Substitutions in a minibinder against the Blochmannia ferric uptake regulation protein

The site on the ferric uptake regulation protein of Blochmannia posed a problem of mixed chemistry. Aromatic and aliphatic side chains lay among charged and polar ones, spread over helices, strands and loops. A binder had to cover the nonpolar surface without depriving the neighboring polar groups of water or partners. All structures and outcomes here were computed predictions, and none was tested experimentally.

Target sequence: MNTNIQKILTQIKKLCEQRCVRLTPQRLAVLRLMSQYNGAISAYDLLHLLRQSSLPHAKPSTIYRALNFLLAQGFIHRIESTNSFMLCRYFFELSHNFAFFICKSCKQVTEQTTKGIEEILQNTAKITGFTMFNNVIEAHGLCPKCITLELRPHFKP

Starting binder sequence: PSKEELRQRKIAQTQREIGAADRAIAAHQEAVKTAGEKEQMRLHERIMEIRAAKKMLQKILAYLQQ

Here is the predicted structure of the unmutated complex.
Amino acid sequence: MNTNIQKILTQIKKLCEQRCVRLTPQRLAVLRLMSQYNGAISAYDLLHLLRQSSLPHAKPSTIYRALNFLLAQGFIHRIESTNSFMLCRYFFELSHNFAFFICKSCKQVTEQTTKGIEEILQNTAKITGFTMFNNVIEAHGLCPKCITLELRPHFKP
Amino acid sequence: PSKEELRQRKIAQTQREIGAADRAIAAHQEAVKTAGEKEQMRLHERIMEIRAAKKMLQKILAYLQQ
């Protein structure tokens, strides 16, 4: 098991204890599956993975109860454009200085820290009189692997 | 109307929208009980969307009531 994943899971367990919320076996099972998957995954795919691993009779309500809990605690993100979910690697940070880089070809999503963007957004909102309650940053393009495939000699633009 | 009157109207409107969101969530939750699996997934996705919209309304309400 990846040691970074174990550190993340240990930190989440500690936060649940501090917040007085219960990381039930079902919630932990979903979290473990997401930790093994790089990038974003749909609720549909998660349900099928959960059935294959530990809960063969899991229902849609099973997965959505877990997803709602994990979202509420800030342990996962929902990617609105693809209606999929990914593990938050920065849930313990005070600010959400990151963006989602979404590959249009393979649909892989990468969470990247974007130091300073939150401050820029807050300052811009202040100057224009906009009251900002929430923000989401998504960048759409091609990942390194897919852009390499697009540049093959016989690829059409 | 005064600034305070406009604020109170916005508070009432936001509270009504939150109530409508709660009723929509309850209706979708009831529909899930008799739906097939594919439809259950779609209904749960819609509930999640409504909850996100409700959360934004709650932030707006808290700001207005400061």

The 66-residue binder met the target through its second helix. Binder residues 37 to 48 lay along a patch around target Pro60 and Tyr64, while binder residues 56 to 63 reached a loop bearing target Phe133. Each trial was made on the best design so far, and every substitution was in the binder.

Trial 1. The substitution p.Met41Val, within the binding region, was predicted to disfavor binding. The methionine had packed against target Ala43, Tyr44, Pro60 and Tyr64, whereas valine reached only Pro60. A new hydrogen bond from binder Glu45 to target Tyr64 did not compensate. The short, branched side chain probably could not span this nonpolar patch, and Met41 was retained.

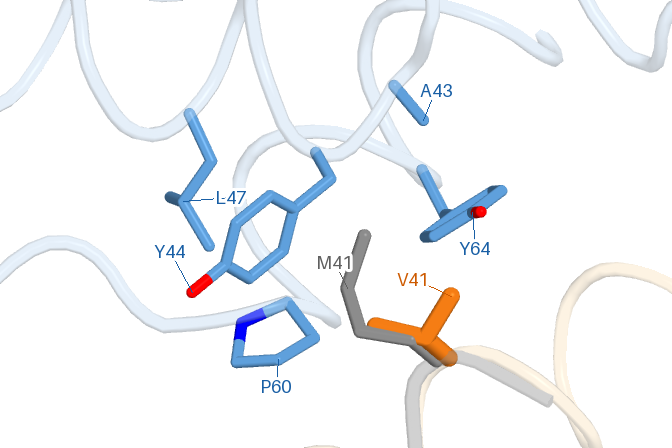
Close-up of p.Met41Val with target Ala43, Tyr44, Leu47, Pro60 and Tyr64, showing the old side chain in gray, the new one in orange and target residues in blue. Each close-up shows one of several predicted models, with close polar atoms joined by dashes; a bond that most other predictions lack is treated as absent in the text.

Trial 2. Compared with the best design so far, the variant with p.Glu37Trp, p.His44Ile and p.Arg51Gln ranked far lower for predicted binding. Binder Glu37 had formed a salt bridge with target Arg51, binder His44 had rested on target Pro60, Ser61 and Tyr64, and binder Arg51 had grazed target Asn68. The variant could not be placed reliably on the target. Losing the acid or the ring may have mattered, but the effects were inseparable, and all three substitutions were discarded.

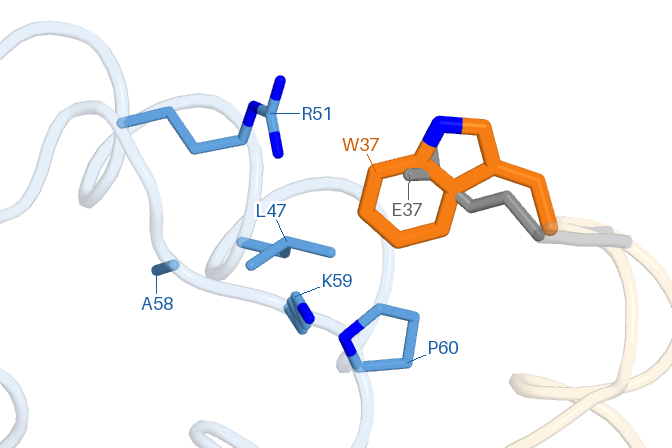
Close-up of p.Glu37Trp with target Leu47, Arg51, Ala58, Lys59 and Pro60.

Trial 3. With p.His44Pro, p.Glu49Gln and p.Tyr63Phe, binding was expected to fall sharply. Pro44 kept target Tyr64 but lost Pro60 and Ser61. Gln49 remained marginal, brushing target Arg78 and Asn83, and Phe63 preserved the packing on target Thr131 and Phe133. Proline lacks the backbone NH that a helix needs, making it the likeliest cause, although it was not tested alone. The starting design remained in place.

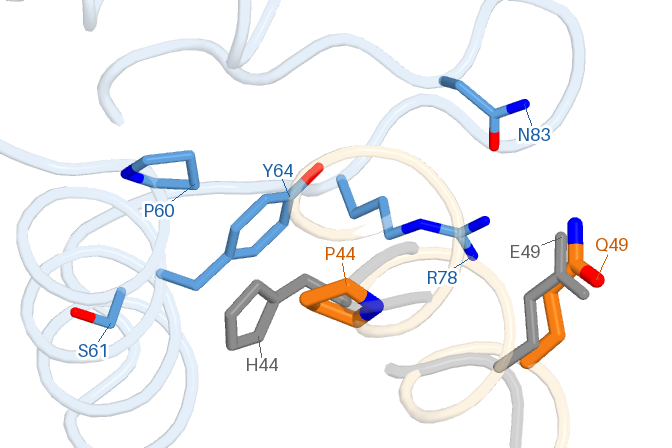
Close-up of p.His44Pro and p.Glu49Gln with target Pro60, Ser61, Tyr64, Arg78 and Asn83.

Trial 4. The variant with p.His44Tyr, p.Glu49Arg and p.Ile60Val was predicted to bind better and became the best design so far. The partners changed little. Binder Tyr44 lay on target Pro60, Ser61 and Tyr64, Arg49 only skimmed target Arg78, and Val60 still met target Phe133. Binder Met41 additionally reached target Ile63. A larger ring at position 44 might have covered the same surface more fully, but this trial could not apportion the gain.

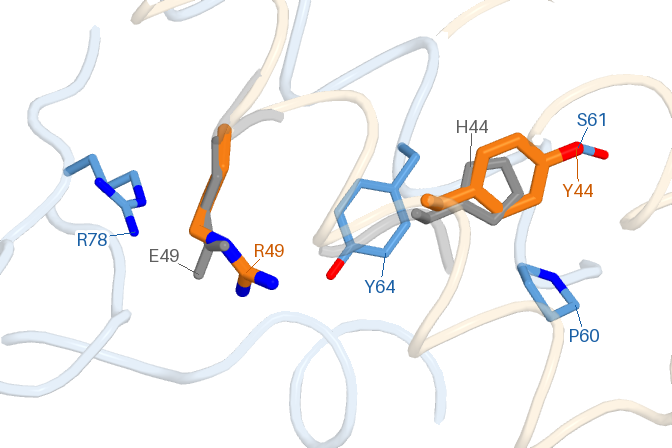
Close-up of p.His44Tyr and p.Glu49Arg with target Pro60, Ser61, Tyr64 and Arg78.

Trial 5. The substitution p.Ala52Glu had a roughly neutral influence on predicted binding. Alanine had made no lasting contact, while glutamate formed a salt bridge with target Arg78. An ion pair at a protein surface often only repays the cost of taking its charges away from water, which may have applied here. The substitution was not adopted.

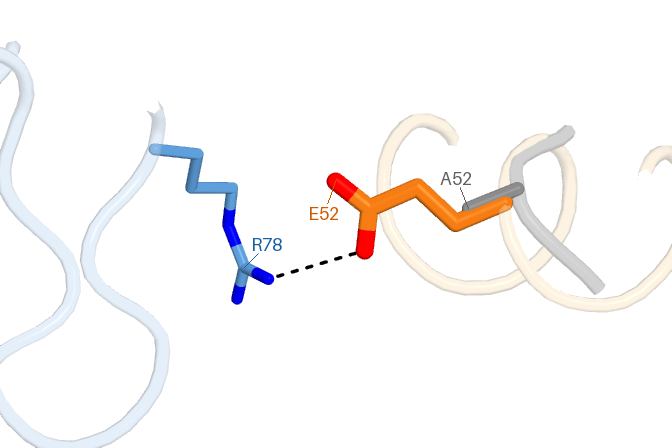
Close-up of p.Ala52Glu with target Arg78.

Trial 6. The variant with p.Met48Leu, p.Ala52Glu and p.Lys55Ala ranked about equally with the best design so far for predicted binding. Leu48 kept target Tyr64, Leu71 and Phe85 and exchanged Arg78 for Asn68. Glu52 paired with target Arg78 but lay near the like-charged target Glu80, and position 55 stayed clear of the target. Binder Glu45 left target Asn83 for Tyr64 and Arg78, and binder Met41 lost target Ile63. Gains and losses apparently balanced, and nothing was carried forward.

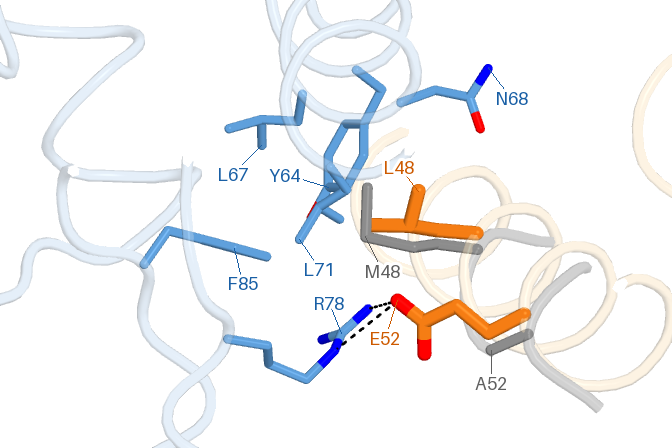
Close-up of p.Met48Leu and p.Ala52Glu with target Tyr64, Leu67, Asn68, Leu71, Arg78 and Phe85.

Trial 7. With p.Met48Leu alone, binding was expected to stay about level. Leucine packed on target Tyr64, Leu71 and Phe85, as methionine had, but missed Arg78. Binder Glu45 again bonded to target Tyr64 and Arg78, and binder Met41 again lost target Ile63. The two similarly sized nonpolar residues seemed to suit this patch equally, and the trial 4 design stood.

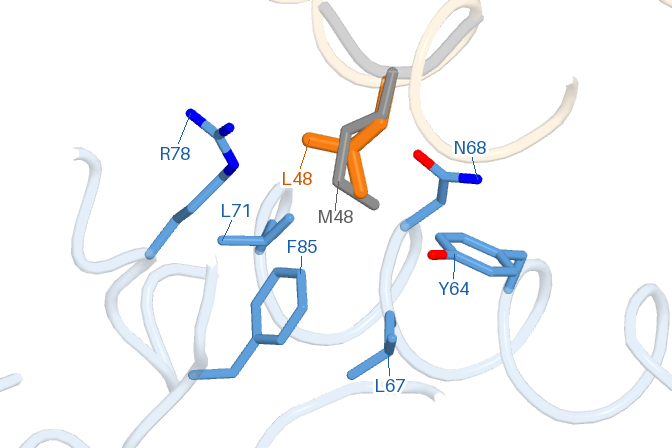
Close-up of p.Met48Leu with target Tyr64, Leu67, Asn68, Leu71, Arg78 and Phe85.

Trial 8. The p.Gln40Phe variant was predicted to bind far worse and was dropped. Glutamine had leaned against target Pro60, and with phenylalanine no dependable arrangement of the complex emerged. Aromatic rings often pack well on proline, but this position may have lacked room for a rigid one. The modest original contact did not explain so large a loss.

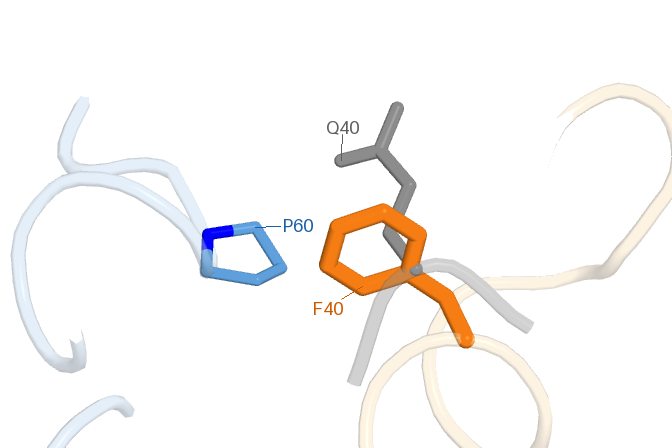
Close-up of p.Gln40Phe with target Pro60.

Trial 9. Together, p.Glu45Met, p.Ile47Met, p.Met48Leu and p.Ala52Glu were predicted to favor binding, and all four were carried forward. Met45 replaced a hydrogen bond to target Asn83 with packing on target Ala43, Tyr64 and Leu67. Met47 reached target Tyr64, which isoleucine had not steadily touched. Leu48 lay against target Tyr64, Leu67, Asn68, Leu71 and Phe85, and Glu52 paired with target Arg78. Binder Arg49 gained a salt bridge with target Glu80, while binder Met41 traded target Tyr64 for Leu47. Because the substitutions at 48 and 52 had been neutral earlier, the added nonpolar coverage from the new methionines was a plausible source of the gain, though neither was isolated.

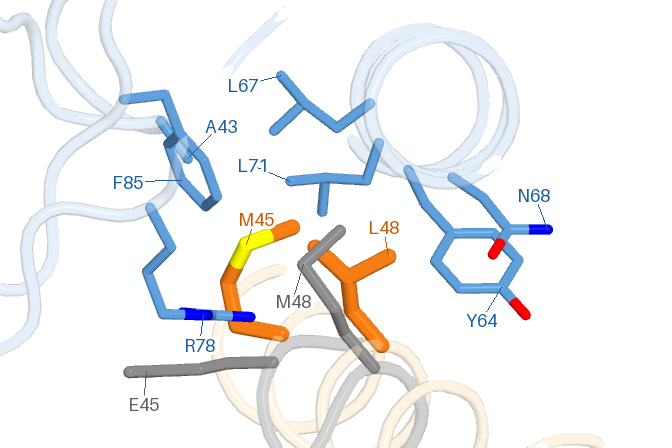
Close-up of p.Met48Leu and p.Glu45Met with target Ala43, Tyr64, Leu67, Asn68, Leu71, Arg78 and Phe85.

Trial 10. Set against the best design so far, the variant with p.Lys38Leu, p.Met47Asp and p.Arg49Leu ranked lower for predicted binding. Position 38 had no stable contact in either form. Asp47 lost the packing on target Tyr64. Leu49 still touched target Arg78 but could not reproduce arginine's salt bridge with target Glu80 or its hydrogen bond to target Asn83. Binder Met45 and Leu48 also withdrew from target Leu67. Any of these losses could have contributed, and the variant was set aside.

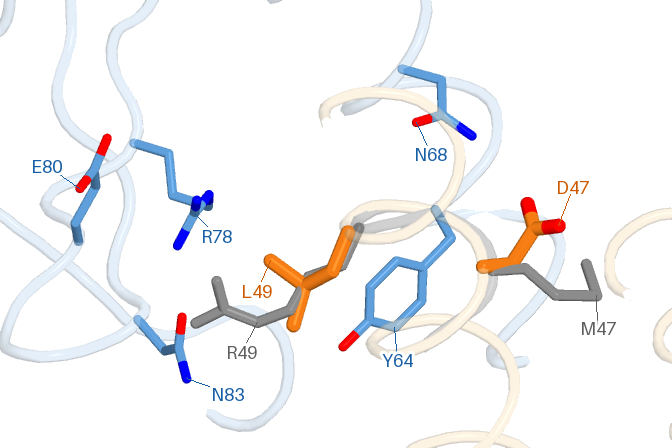
Close-up of p.Arg49Leu and p.Met47Asp with target Tyr64, Asn68, Arg78, Glu80 and Asn83.

Trial 11. After p.Lys59Gln, binding was expected to remain essentially unchanged. Lysine had only grazed target Phe133 and Asn134, whereas glutamine packed on the former and hydrogen-bonded to the latter. At this edge of the interface, the new bond may simply have replaced one to water. Lys59 was retained.

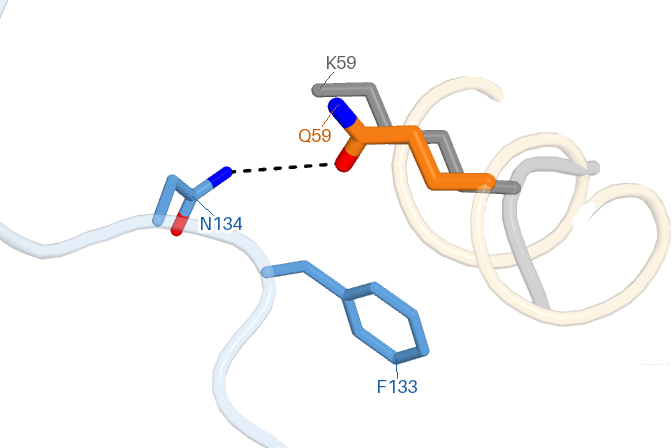
Close-up of p.Lys59Gln with target Phe133 and Asn134.

Trial 12. The variant with p.Glu37Arg, p.Lys38Gly, p.Met41Glu and p.Tyr63Phe was predicted to bind far worse and was dropped. No trustworthy complex was obtained, so explanations rested on the earlier contacts. Arg37 put a positive charge where glutamate had paired with target Arg51. Glu41 put an acid where methionine had covered target Ala43, Tyr44, Leu47, Pro60 and Ile63. Gly38 may have loosened the helix, while Phe63 removed only a hydroxyl. The individual contributions remained unknown.

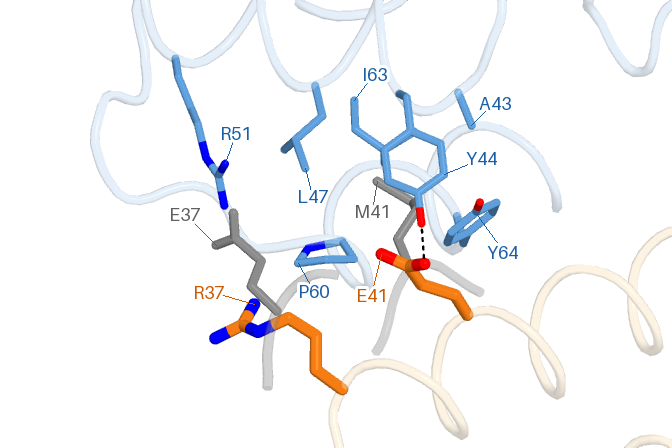
Close-up of p.Met41Glu and p.Glu37Arg with target Ala43, Tyr44, Leu47, Arg51, Pro60, Ile63 and Tyr64.

Trial 13. The reversion p.Tyr44His was predicted to disfavor binding. Both rings touched target Pro60, Ser61 and Tyr64, so the identity of the partners did not account for the difference. The smaller, more polar histidine presumably covered them less well. This isolated comparison supported a role for binder Tyr44 in the trial 4 gain, and the tyrosine stayed.

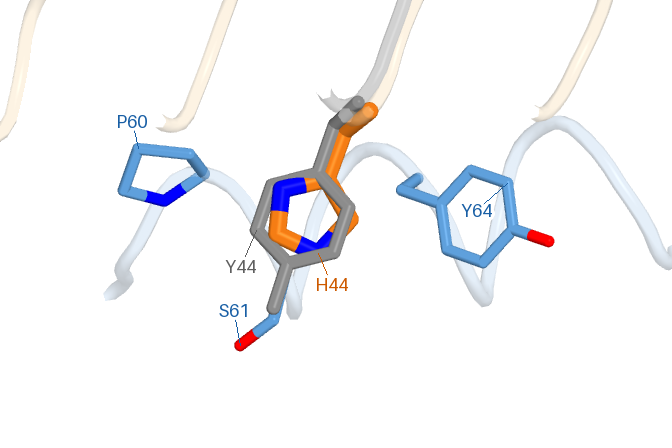
Close-up of p.Tyr44His with target Pro60, Ser61 and Tyr64.

Trial 14. The variant with p.Glu37Phe, p.Tyr44Trp and p.Arg49Pro ranked below the best design so far for predicted binding. Phe37 packed on target Tyr44, Leu47 and Pro60 but gave up the salt bridge with target Arg51. Trp44 kept the partners of the tyrosine it replaced. Pro49 lost the bonds to target Glu80 and Asn83 and probably strained the helix. With these changes combined, tryptophan could not be judged separately, and none was kept.

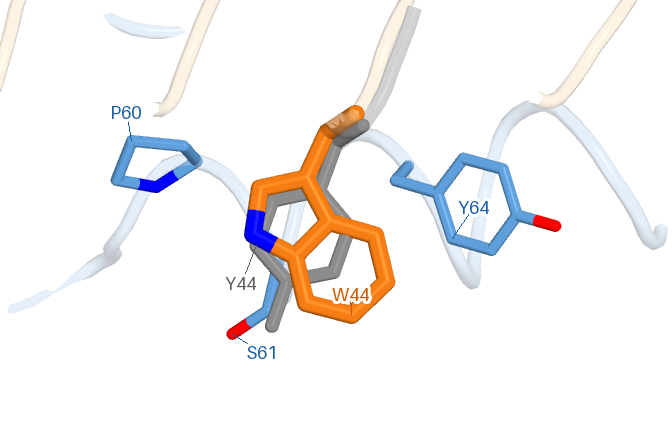
Close-up of p.Tyr44Trp with target Pro60, Ser61 and Tyr64.

Trial 15. With p.Arg51Glu, binding was expected to increase, and this variant became the best design so far. Binder Arg51 had hydrogen-bonded to target Tyr64. Glutamate also made such a bond and packed against target Tyr64 and Asn68 as well. Binder Glu52 gained target Leu71, although binder Met45 lost target Leu67. The shorter side chain appeared to fit more closely while offering a good acceptor to the tyrosine hydroxyl.

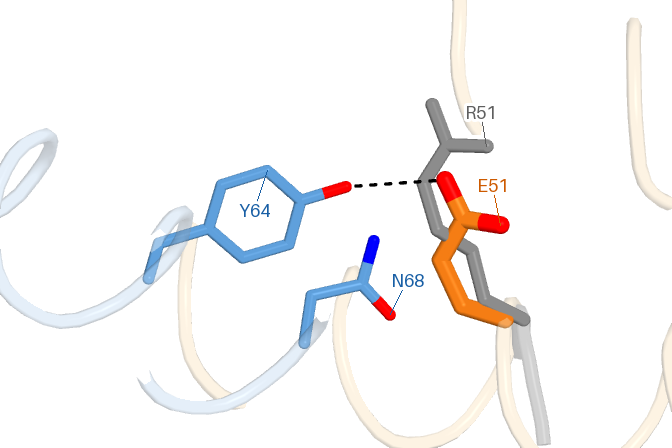
Close-up of p.Arg51Glu with target Tyr64 and Asn68.

Trial 16. The variant with p.Met47Phe, p.Leu48Ile and p.Glu51Gly was predicted to bind worse and was dropped. Phe47 still met target Tyr64, but the beta-branched Ile48 lost target Leu67 and Asn68. Gly51 had no side chain to engage target Tyr64 or Asn68, and binder Arg49 lost its hydrogen bond to target Asn83. Thinner coverage and a helix-weakening glycine were both plausible causes.

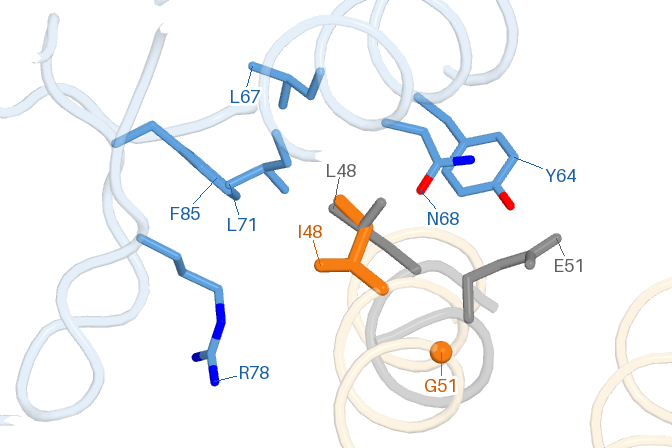
Close-up of p.Leu48Ile and p.Glu51Gly with target Tyr64, Leu67, Asn68, Leu71, Arg78 and Phe85.

Trial 17. The substitution p.Lys55Glu had little influence on predicted binding. Lysine and glutamate each made only glancing contact with target Ala72. Indifference to charge reversal suggested that this position faced mostly solvent, and Lys55 was left in place.

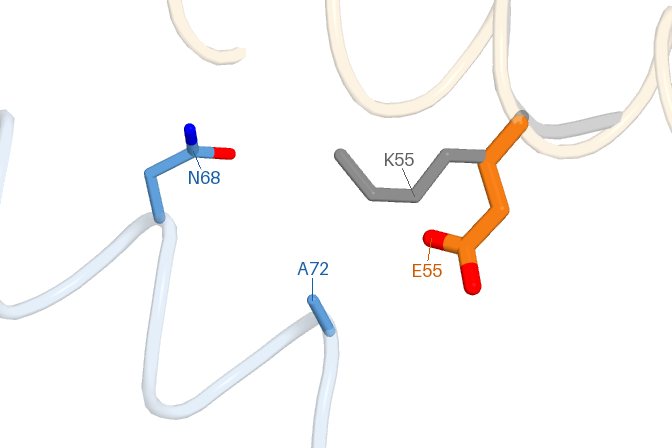
Close-up of p.Lys55Glu with target Asn68 and Ala72.

Trial 18. Measured against the best design so far, the p.Tyr63Gln variant ranked about equally for predicted binding. Tyrosine had packed on target Thr131 and Phe133, while glutamine merely brushed Phe133. Binder Met56 gained contact with target Asn134. Either this offset the loss or the ring had contributed little, and the substitution was not adopted.

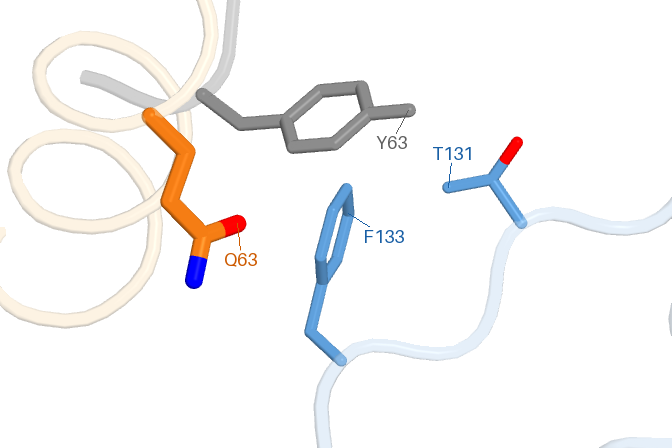
Close-up of p.Tyr63Gln with target Thr131 and Phe133.

The best design overall came from trial 15. It carried p.His44Tyr, p.Glu45Met, p.Ile47Met, p.Met48Leu, p.Glu49Arg, p.Arg51Glu, p.Ala52Glu and p.Ile60Val. It ranked far above the starting design for predicted binding, and its interface was modelled with confidence.

Final binder sequence: PSKEELRQRKIAQTQREIGAADRAIAAHQEAVKTAGEKEQMRLYMRMLRIEEAKKMLQKVLAYLQQ

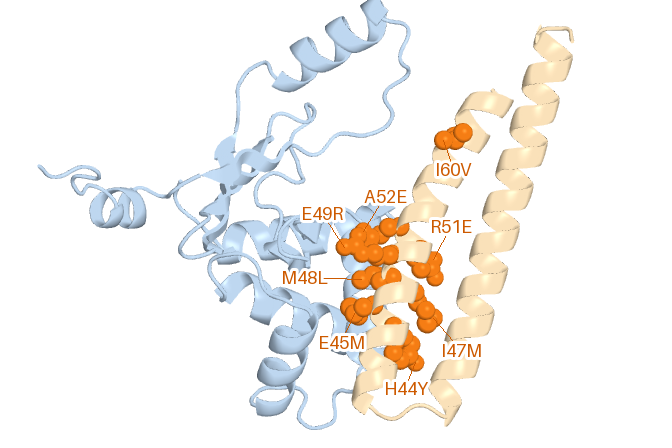
The whole final complex, with the target in pale blue, the binder in pale orange and side chains that differ from the start as orange spheres.

The predictions favored close nonpolar coverage of the region around target Pro60 and Tyr64. Single substitutions supported a long methionine over valine at binder position 41, tyrosine over histidine at 44, and glutamate over arginine at 51, beside target Tyr64 and Asn68. Methionines at binder positions 45 and 47 were favored only as part of a group, and leucine or methionine served at 48.

Around this core, the favored design matched the target's charges, with binder Glu37 opposite target Arg51, binder Arg49 opposite target Glu80, and binder Glu52 opposite target Arg78. The first two pairs were never tested separately, and the last gave no gain alone. Binder Met56, Val60 and Tyr63 covered target Phe133, while positions 55, 59 and 63 tolerated the polar replacements tried singly.

The predictions argued most directly against phenylalanine in place of binder Gln40 and against shortening binder Met41 to valine. On the weaker evidence of combined substitutions, they also disfavored proline or glycine within the binding helix, acids at nonpolar positions 41 and 47, and removal of the charged side chains at 37 and 49.